Mutating a minibinder against ArsR

The target is the DNA-binding transcriptional repressor ArsR from Methanosarcinales.

Target sequence: MRIPEQLSKEIEVLGGVDKIIEKLPDENRMIEQSLIYAALSSPIRLKILNLLSIQPLCACVIQKITKTSPSKLSYHLSLLTNNNLIEGDREGSWITYSLTESGRQYVLKKV

Starting binder: DDSSSSDEDELDELARELRAALAELEREAGAEKNSDVSRRMEAMARRMIQMLKQGVDQEEIERDARVILKFFKKMRKLLQ

The two are predicted to dock like this:
């Protein structure tokens, strides 16, 4: 790969490409971030996040609003939970879902 | 008699790929090298396998599964 001469000189001042690599964030953290974006790449999962930004809801209400099957909703909720974007709180036979602090970062702003 | 449903064959193969990726990650990572990321990927993949085994109308889950398989391949390279 070709690189501009000025950039090549700047890399040498840093101690070479290996020094640049040492400055990268931990690879696992970059994979974690990528998993979050993959979870967010679904319109229905984004809709769930935005619903929960208004109020915590049980799965039955989320299902009625999103019009998805129970098994597909359970799948979507599990992907959001596994990425720490939402959390469920069991109260007897019901689970109430709410946003985590992390999940709130990805909610669309009201204009 | 001409052919089986290609959609069912494709879902079965995807589930097999996910199971193989899980088995490899468990072998390479061991208990000590587990990261929060590795456990999340495992949980997501197991859920995807469950959904793929149910069959019909799984296009979104197929897309998610293909994405997670790419992350499994990257994770394996990092553990080597």
């Amino acid at each position: 790969m070709r690189i501009p001469e000025q950039l090549s000189k700047e890399i040498e001042v840093l101690g070479g490409v290996d020094k640049i690599i040492e400055k990268l964030p931990d690879e696992n953290r970059m994979i974690e971030q990528s998993l979050i974006y993959a979870a967010l790449s679904s319109p229905i999962r984004l809709k769930i996040l935005n619903l929960l930004s208004i109020q915590p809801l049980c799965a039955c209400v989320i299902q009625k609003i999103t019009k998805t099957s129970p098994s597909k909703l359970s799948y979507h909720l599990s992907l959001l939970t596994n990425n720490n974007l939402i959390e469920g709180d069991r109260e007897g036979s019901w689970i109430t879902y709410s946003l985590t602090e992390s999940g709130r970062q990805y909610v669309l702003k009201k204009v | 008699d001409d052919s089986s449903s290609s959609d069912e064959d494709e879902l079965d193969e995807l589930a097999r790929e996910l199971r193989a990726a899980l088995a490899e990650l468990e072998r390479e990572a061991g208990a000590e090298k587990n990261s929060d990321v590795s456990r999340r990927m495992e949980a997501m993949a197991r859920r995807m396998i469950q959904m793929l085994k149910q069959g019909v109308d799984q296009e979104e889950i197929e897309r998610d599964a293909r994405v997670i398989l790419k992350f499994f391949k990257k994770m394996r390279k990092l553990l080597q």

Every structure here is predicted, and every effect on binding is computed from those models rather than measured.

1. How is binding affected when the binder takes p.Met48Val/p.Ile61Trp/p.Phe71Trp/p.Leu78Tyr? Very negatively, the prediction says. Originally, Met48 and Ile61 rest against target Tyr75, Phe71 against target Ser34 and Leu35, and Leu78 against target Glu27. The mutant finds no reliable placement, perhaps because the larger rings crowd the interface. The starting design remains the incumbent, our best so far.

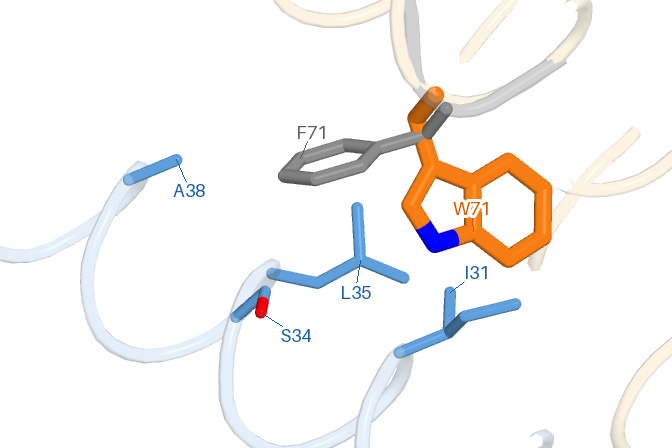
Binder p.Phe71Trp laid onto the earlier pose, with the old side chain gray, the new one orange, and target Ile31, Ser34, Leu35 and Ala38 blue. Throughout, dashed lines are the polar contacts of just the one model drawn; the text goes by what most predictions agree on, which may be fewer bonds.

2. What would you expect from p.Ser35Pro/p.Met44Leu/p.Asp57Met/p.Met75Phe? Expect much weaker binding. No convincing complex emerges. Methionine cannot keep Asp57's salt bridge to target Lys72, and proline may disturb the binder's second helix, though neither effect is isolated.

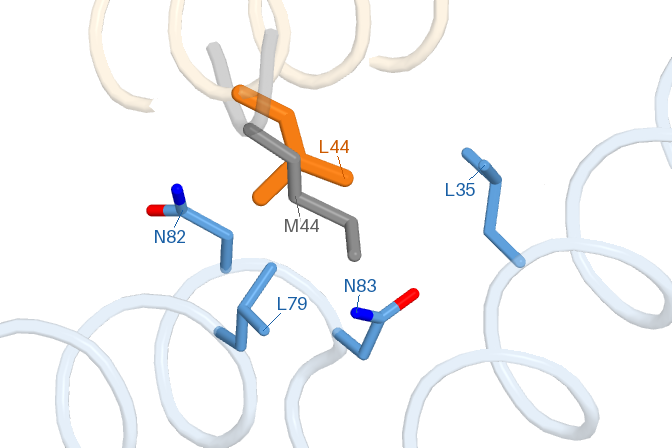
Binder p.Met44Leu with target Leu35, Leu79, Asn82 and Asn83.

3. True or false: p.Arg40His/p.Met48Val strengthens binding? False; predicted binding is far weaker, with no dependable pose. Histidine is short and mostly neutral, a poor substitute in Arg40's salt bridge to target Glu32. Valine may also fall short of target Tyr75, which Met48 reaches.

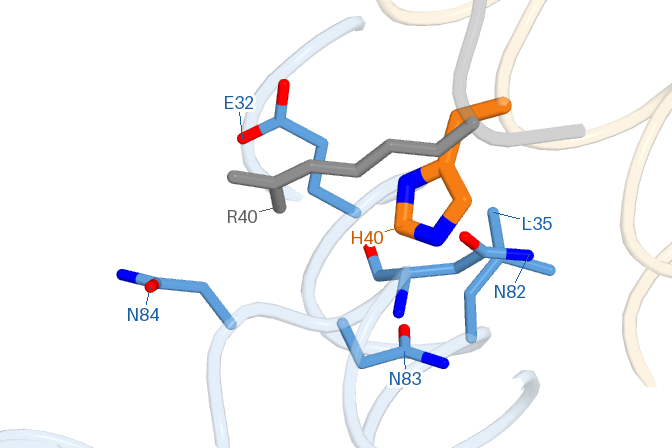
Binder p.Arg40His with target Glu32, Leu35, Asn82 and Asn83.

4. After p.Ala43Pro/p.Lys74Arg, does the binder hold on more or less tightly? Less tightly, the model suggests. Lys74 pairs with target Glu27 and leans on target Ile31, whereas Arg74 finds no lasting partner despite its equal charge. Pro43 gains contact with target Asn82 but may strain its helix, and binder Glu60 loses its hydrogen bond to target Ser42.

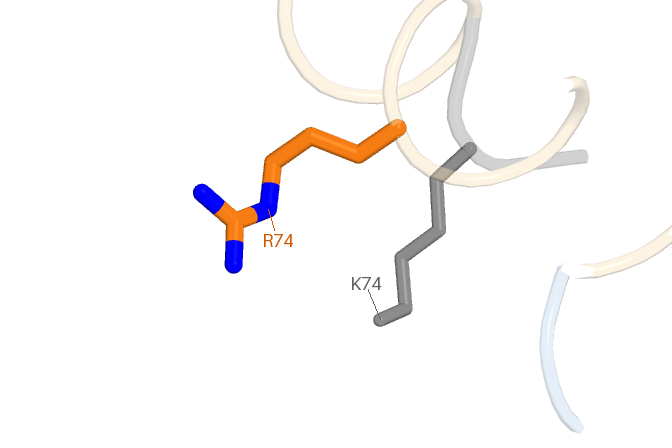
Binder p.Lys74Arg, with the old binder laid onto the new pose and no target residue near enough to draw.

5. How does p.Asp36Arg/p.Phe71Ile fare against the incumbent? It fares far better in prediction, and both mutations carry forward. Asp36 has no stable contact, while Arg36 grazes target Glu32, so reversing the charge plausibly suits this acidic neighbor. Ile71 keeps the ring's contacts with target Ser34 and Leu35, though binder Lys74 slips off target Ile31. These small shifts do not fully explain so large a gain.

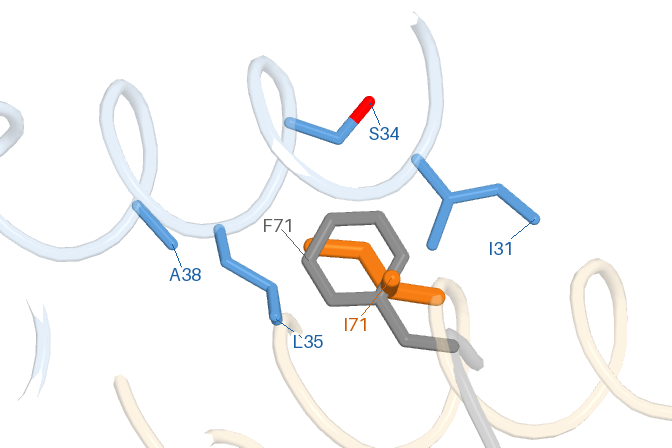
Binder p.Phe71Ile with target Ile31, Ser34, Leu35 and Ala38.

6. How is binding affected by p.Val37Ile/p.Ala43Gly? It isn't, really, as modelled. Ile37 keeps valine's contacts with target Asn28 and Glu32 but loses Ile31, and Gly43 only skims target Asn82, where alanine sits snugly. Both changes appear tolerated, but the incumbent stays.

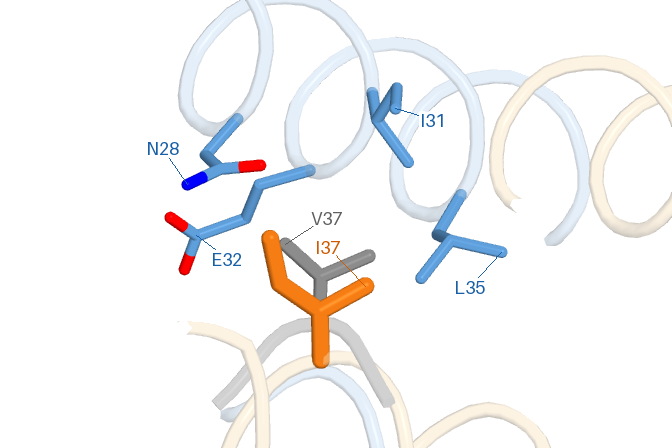
Binder p.Val37Ile with target Asn28, Ile31, Glu32 and Loop-free Leu35.

7. What should we expect from p.Val37Leu/p.Gln54Ser/p.Asp57Ile/p.Ile68Leu? Expect weaker binding. Leu37 meets the same target residues as valine, but Ser54 gives up a faint contact with target Ser71, and Ile57 loses the backbone hydrogen bond to target Lys72. Binder Glu60 also stops bonding to target His76. These polar losses may outweigh new packing around target Leu35.

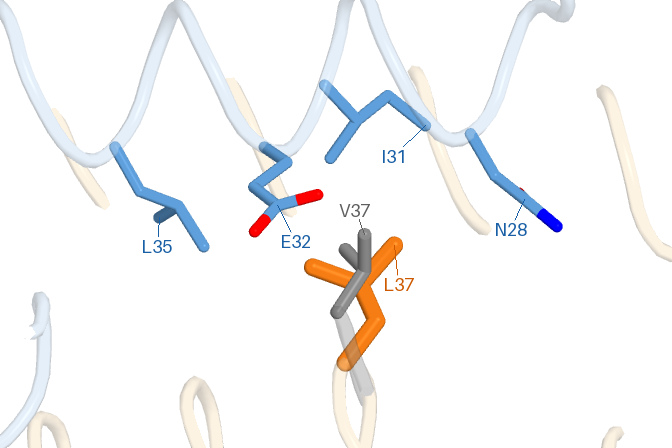
Binder p.Val37Leu with target Asn28, Ile31, Glu32 and Leu35.

8. True or false: p.Arg47Phe/p.Ile71Val strengthens binding? False; computed binding gets much weaker. Phe47 still lies against target Tyr75 and Ser78 and adds Leu79, but cannot replace arginine's hydrogen bonds to target Ser74 and Ser78. Val71 retains isoleucine's partners, making those missing bonds the likelier cause.

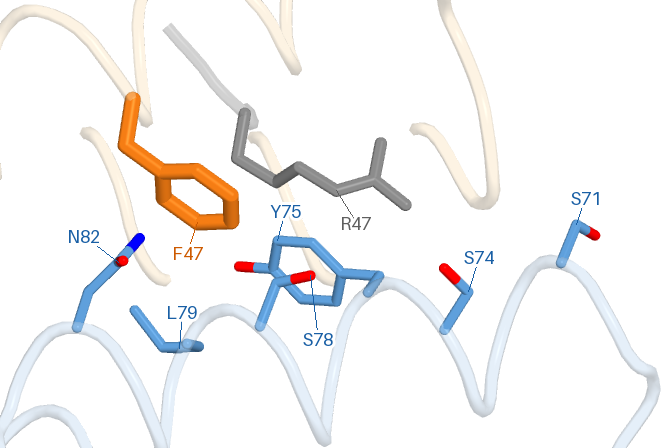
Binder p.Arg47Phe with target Ser74, Tyr75, Ser78 and Leu79.

9. After p.Met44Trp/p.Asp64Glu, is binding tighter or looser? Far looser, by prediction. Where Met44 makes only glancing contacts, Trp44 presses against target Leu35, Ala38, Ala39 and Leu79 and hydrogen-bonds to Tyr75. Glu64 preserves aspartate's salt bridge to target Arg45 and hydrogen bond to target Tyr75. Binder Glu60 loses hold of target His76, so the added bulk may shift the fit, but the contacts explain little of the drop.

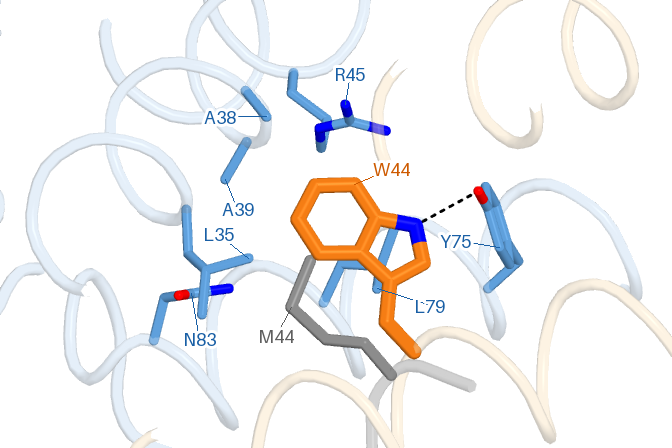
Binder p.Met44Trp with target Leu35, Ala38, Ala39, Tyr75 and Leu79.

10. How does p.Arg40Tyr/p.Arg47Glu/p.Asp64Tyr/p.Ile71Phe compare with the incumbent? It fares far worse in the model and cannot be placed with confidence. The tyrosines remove the charges that pair with target Glu32 and Arg45, while Glu47 replaces the arginine bonded to target Ser74 and Ser78. Several polar anchors probably fail together.

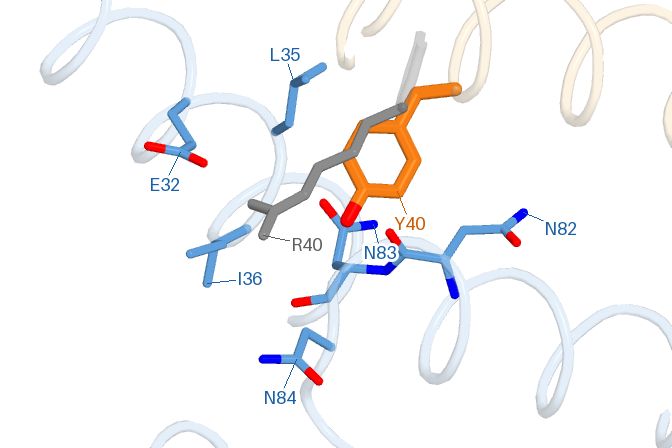
Binder p.Arg40Tyr laid onto the earlier pose, with target Glu32, Leu35, Asn82 and Asn83.

11. How is binding affected by p.Met51Phe/p.Ile61Glu/p.Val67Ala/p.Leu79Met? Very negatively, as computed. Phe51 keeps methionine's contacts with target Ser71, Lys72 and Tyr75, and Glu61 adds a salt bridge to that lysine. However, Glu61 puts a charge against target Tyr75 where a hydrophobic isoleucine sat, which may cost more than the bridge repays. Binder Glu60 also loses target His76.

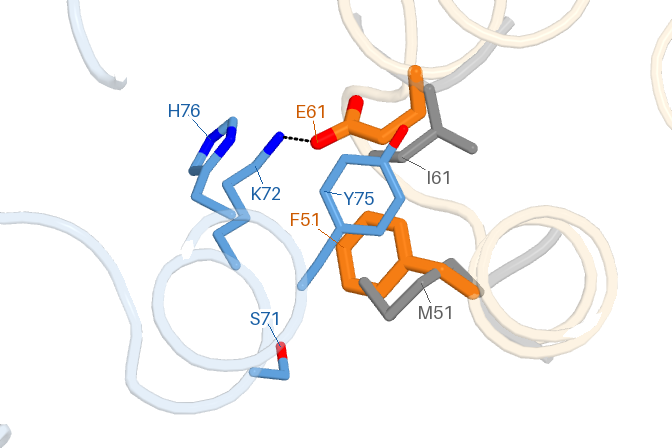
Binder p.Met51Phe/p.Ile61Glu with target Ser71, Lys72, Tyr75 and His76.

12. What would you expect of p.Arg40Tyr/p.Ala43Met/p.Arg47Lys/p.Ile71Thr? Expect weaker binding. Tyr40 trades the salt bridge to target Glu32 for a hydrogen bond to target Asn83 and nearby packing. Lys47 touches target Ser78 without arginine's hydrogen bonds, suggesting that charge alone is insufficient there. The more polar Thr71 only brushes target Ile31 and Leu35.

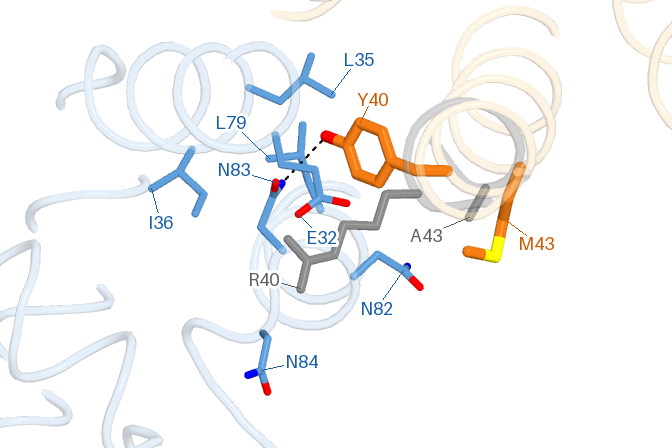
Binder p.Arg40Tyr/p.Ala43Met with target Glu32, Leu35, Asn82 and Asn83.

13. True or false: p.Arg36Asn/p.Asp64Tyr/p.Leu78Val/p.Leu79Met strengthens binding? False; predicted binding falls sharply, leaving no trustworthy pose. Tyr64 cannot form aspartate's salt bridge to target Arg45, Asn36 removes a positive charge near target Glu32, and Val78 shortens a side chain that covers target Glu27 and Ile31. Any of these could contribute.

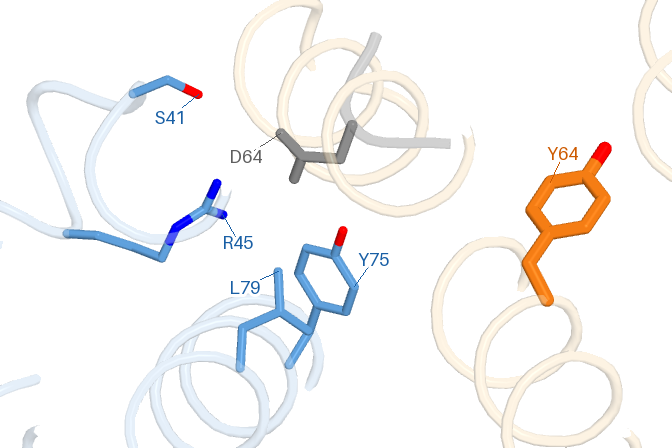
Binder p.Asp64Tyr laid onto the earlier pose, with target Ser41, Arg45, Tyr75 and Leu79.

14. After p.Asp64Phe/p.Leu79Phe, does the binder grip more or less firmly? Much less firmly, the prediction suggests, and its placement becomes uncertain. Leu79 scarcely reaches target Asn28, so suspicion falls mainly on Phe64, which can make neither of aspartate's polar links to target Arg45 and Tyr75.

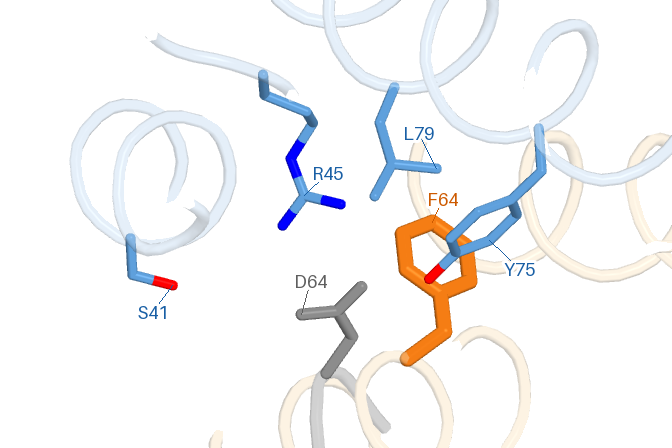
Binder p.Asp64Phe laid onto the earlier pose, with target Ser41, Arg45, Tyr75 and Leu79.

15. How does p.Arg19Lys/p.Lys33Arg/p.Ile68Leu/p.Met75Phe fare against the incumbent? It fares better in prediction, and all four mutations carry forward. Phe75 takes over methionine's contact with target Ile31, perhaps offering a firmer hydrophobic surface. Arg33 newly grazes target Asn28, to which binder Asn34 gains a hydrogen bond. Leu68 only skims target Leu35, and binder position 19 has no lasting contact either way. No single mutation can claim the gain.

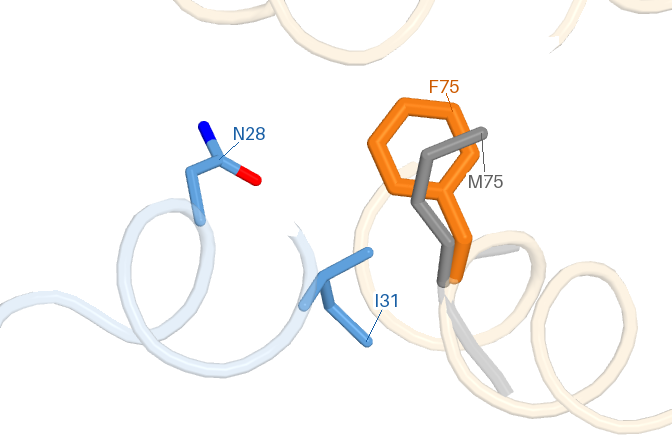
Binder p.Met75Phe with target Asn28 and Ile31.

16. How is binding affected by p.Val37Ile/p.Asp64Ala? Very negatively in the model, which finds no reliable complex. Val37 touches target Ile31, and isoleucine is tolerated there in mutant 6. That points toward Ala64, whose methyl group cannot maintain the links to target Arg45 and Tyr75. The incumbent stays.

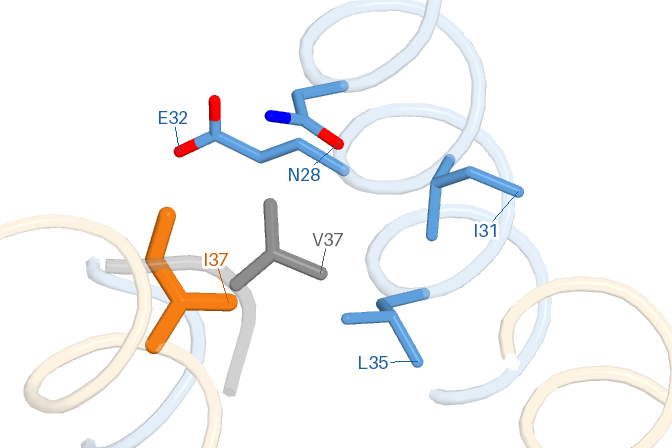
Binder p.Val37Ile laid onto the earlier pose, with target Asn28, Ile31, Glu32 and Leu35.

The best design overall is mutant 15, which inherits the mutations of mutant 5 and is predicted to bind far better than the start.

Final binder: DDSSSSDEDELDELARELKAALAELEREAGAERNSRVSRRMEAMARRMIQMLKQGVDQEEIERDARVLLKIFKKFRKLLQ

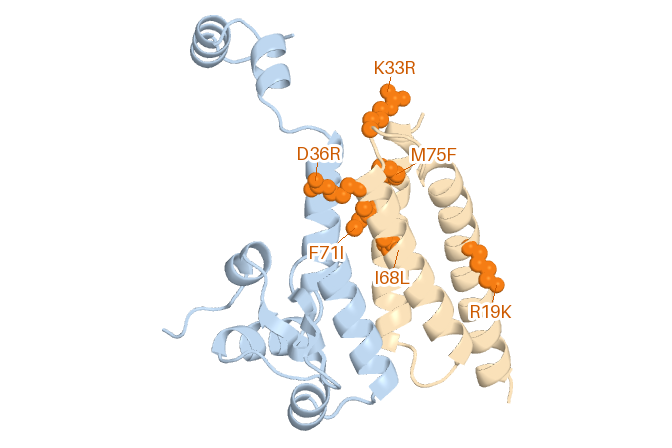
The final complex, with the target pale blue, the binder pale orange, and side chains that differ from the start as orange spheres.

What does ArsR want from a binder? The predictions favor precisely placed polar anchors. Binder Asp64 links target Arg45 and Tyr75, binder Arg47 bonds to target Ser74 and Ser78, and binder Arg40 pairs with target Glu32. Every mutant replacing one of these fares worse, although always alongside other mutations. In the final model, binder Arg36 also pairs with target Glu32, while binder Asn34, Asp57 and Glu60 make polar links to target Asn28, Lys72 and His76, respectively.

Around these anchors, the predictions favor hydrophobic side chains that fit: binder Met48, Met51 and Ile61 against target Tyr75, binder Met41 and Ile71 against target Leu35, and binder Val37, Phe75 and Leu78 against target Ile31. More tentatively, they argue against giving the binder prolines in its second helix, a charge at position 61, valine at 48 or tryptophan at 44. Above all, they favor keeping the short acid at 64, since mutants carrying aromatics, alanine or even glutamate there are all predicted to bind far more weakly.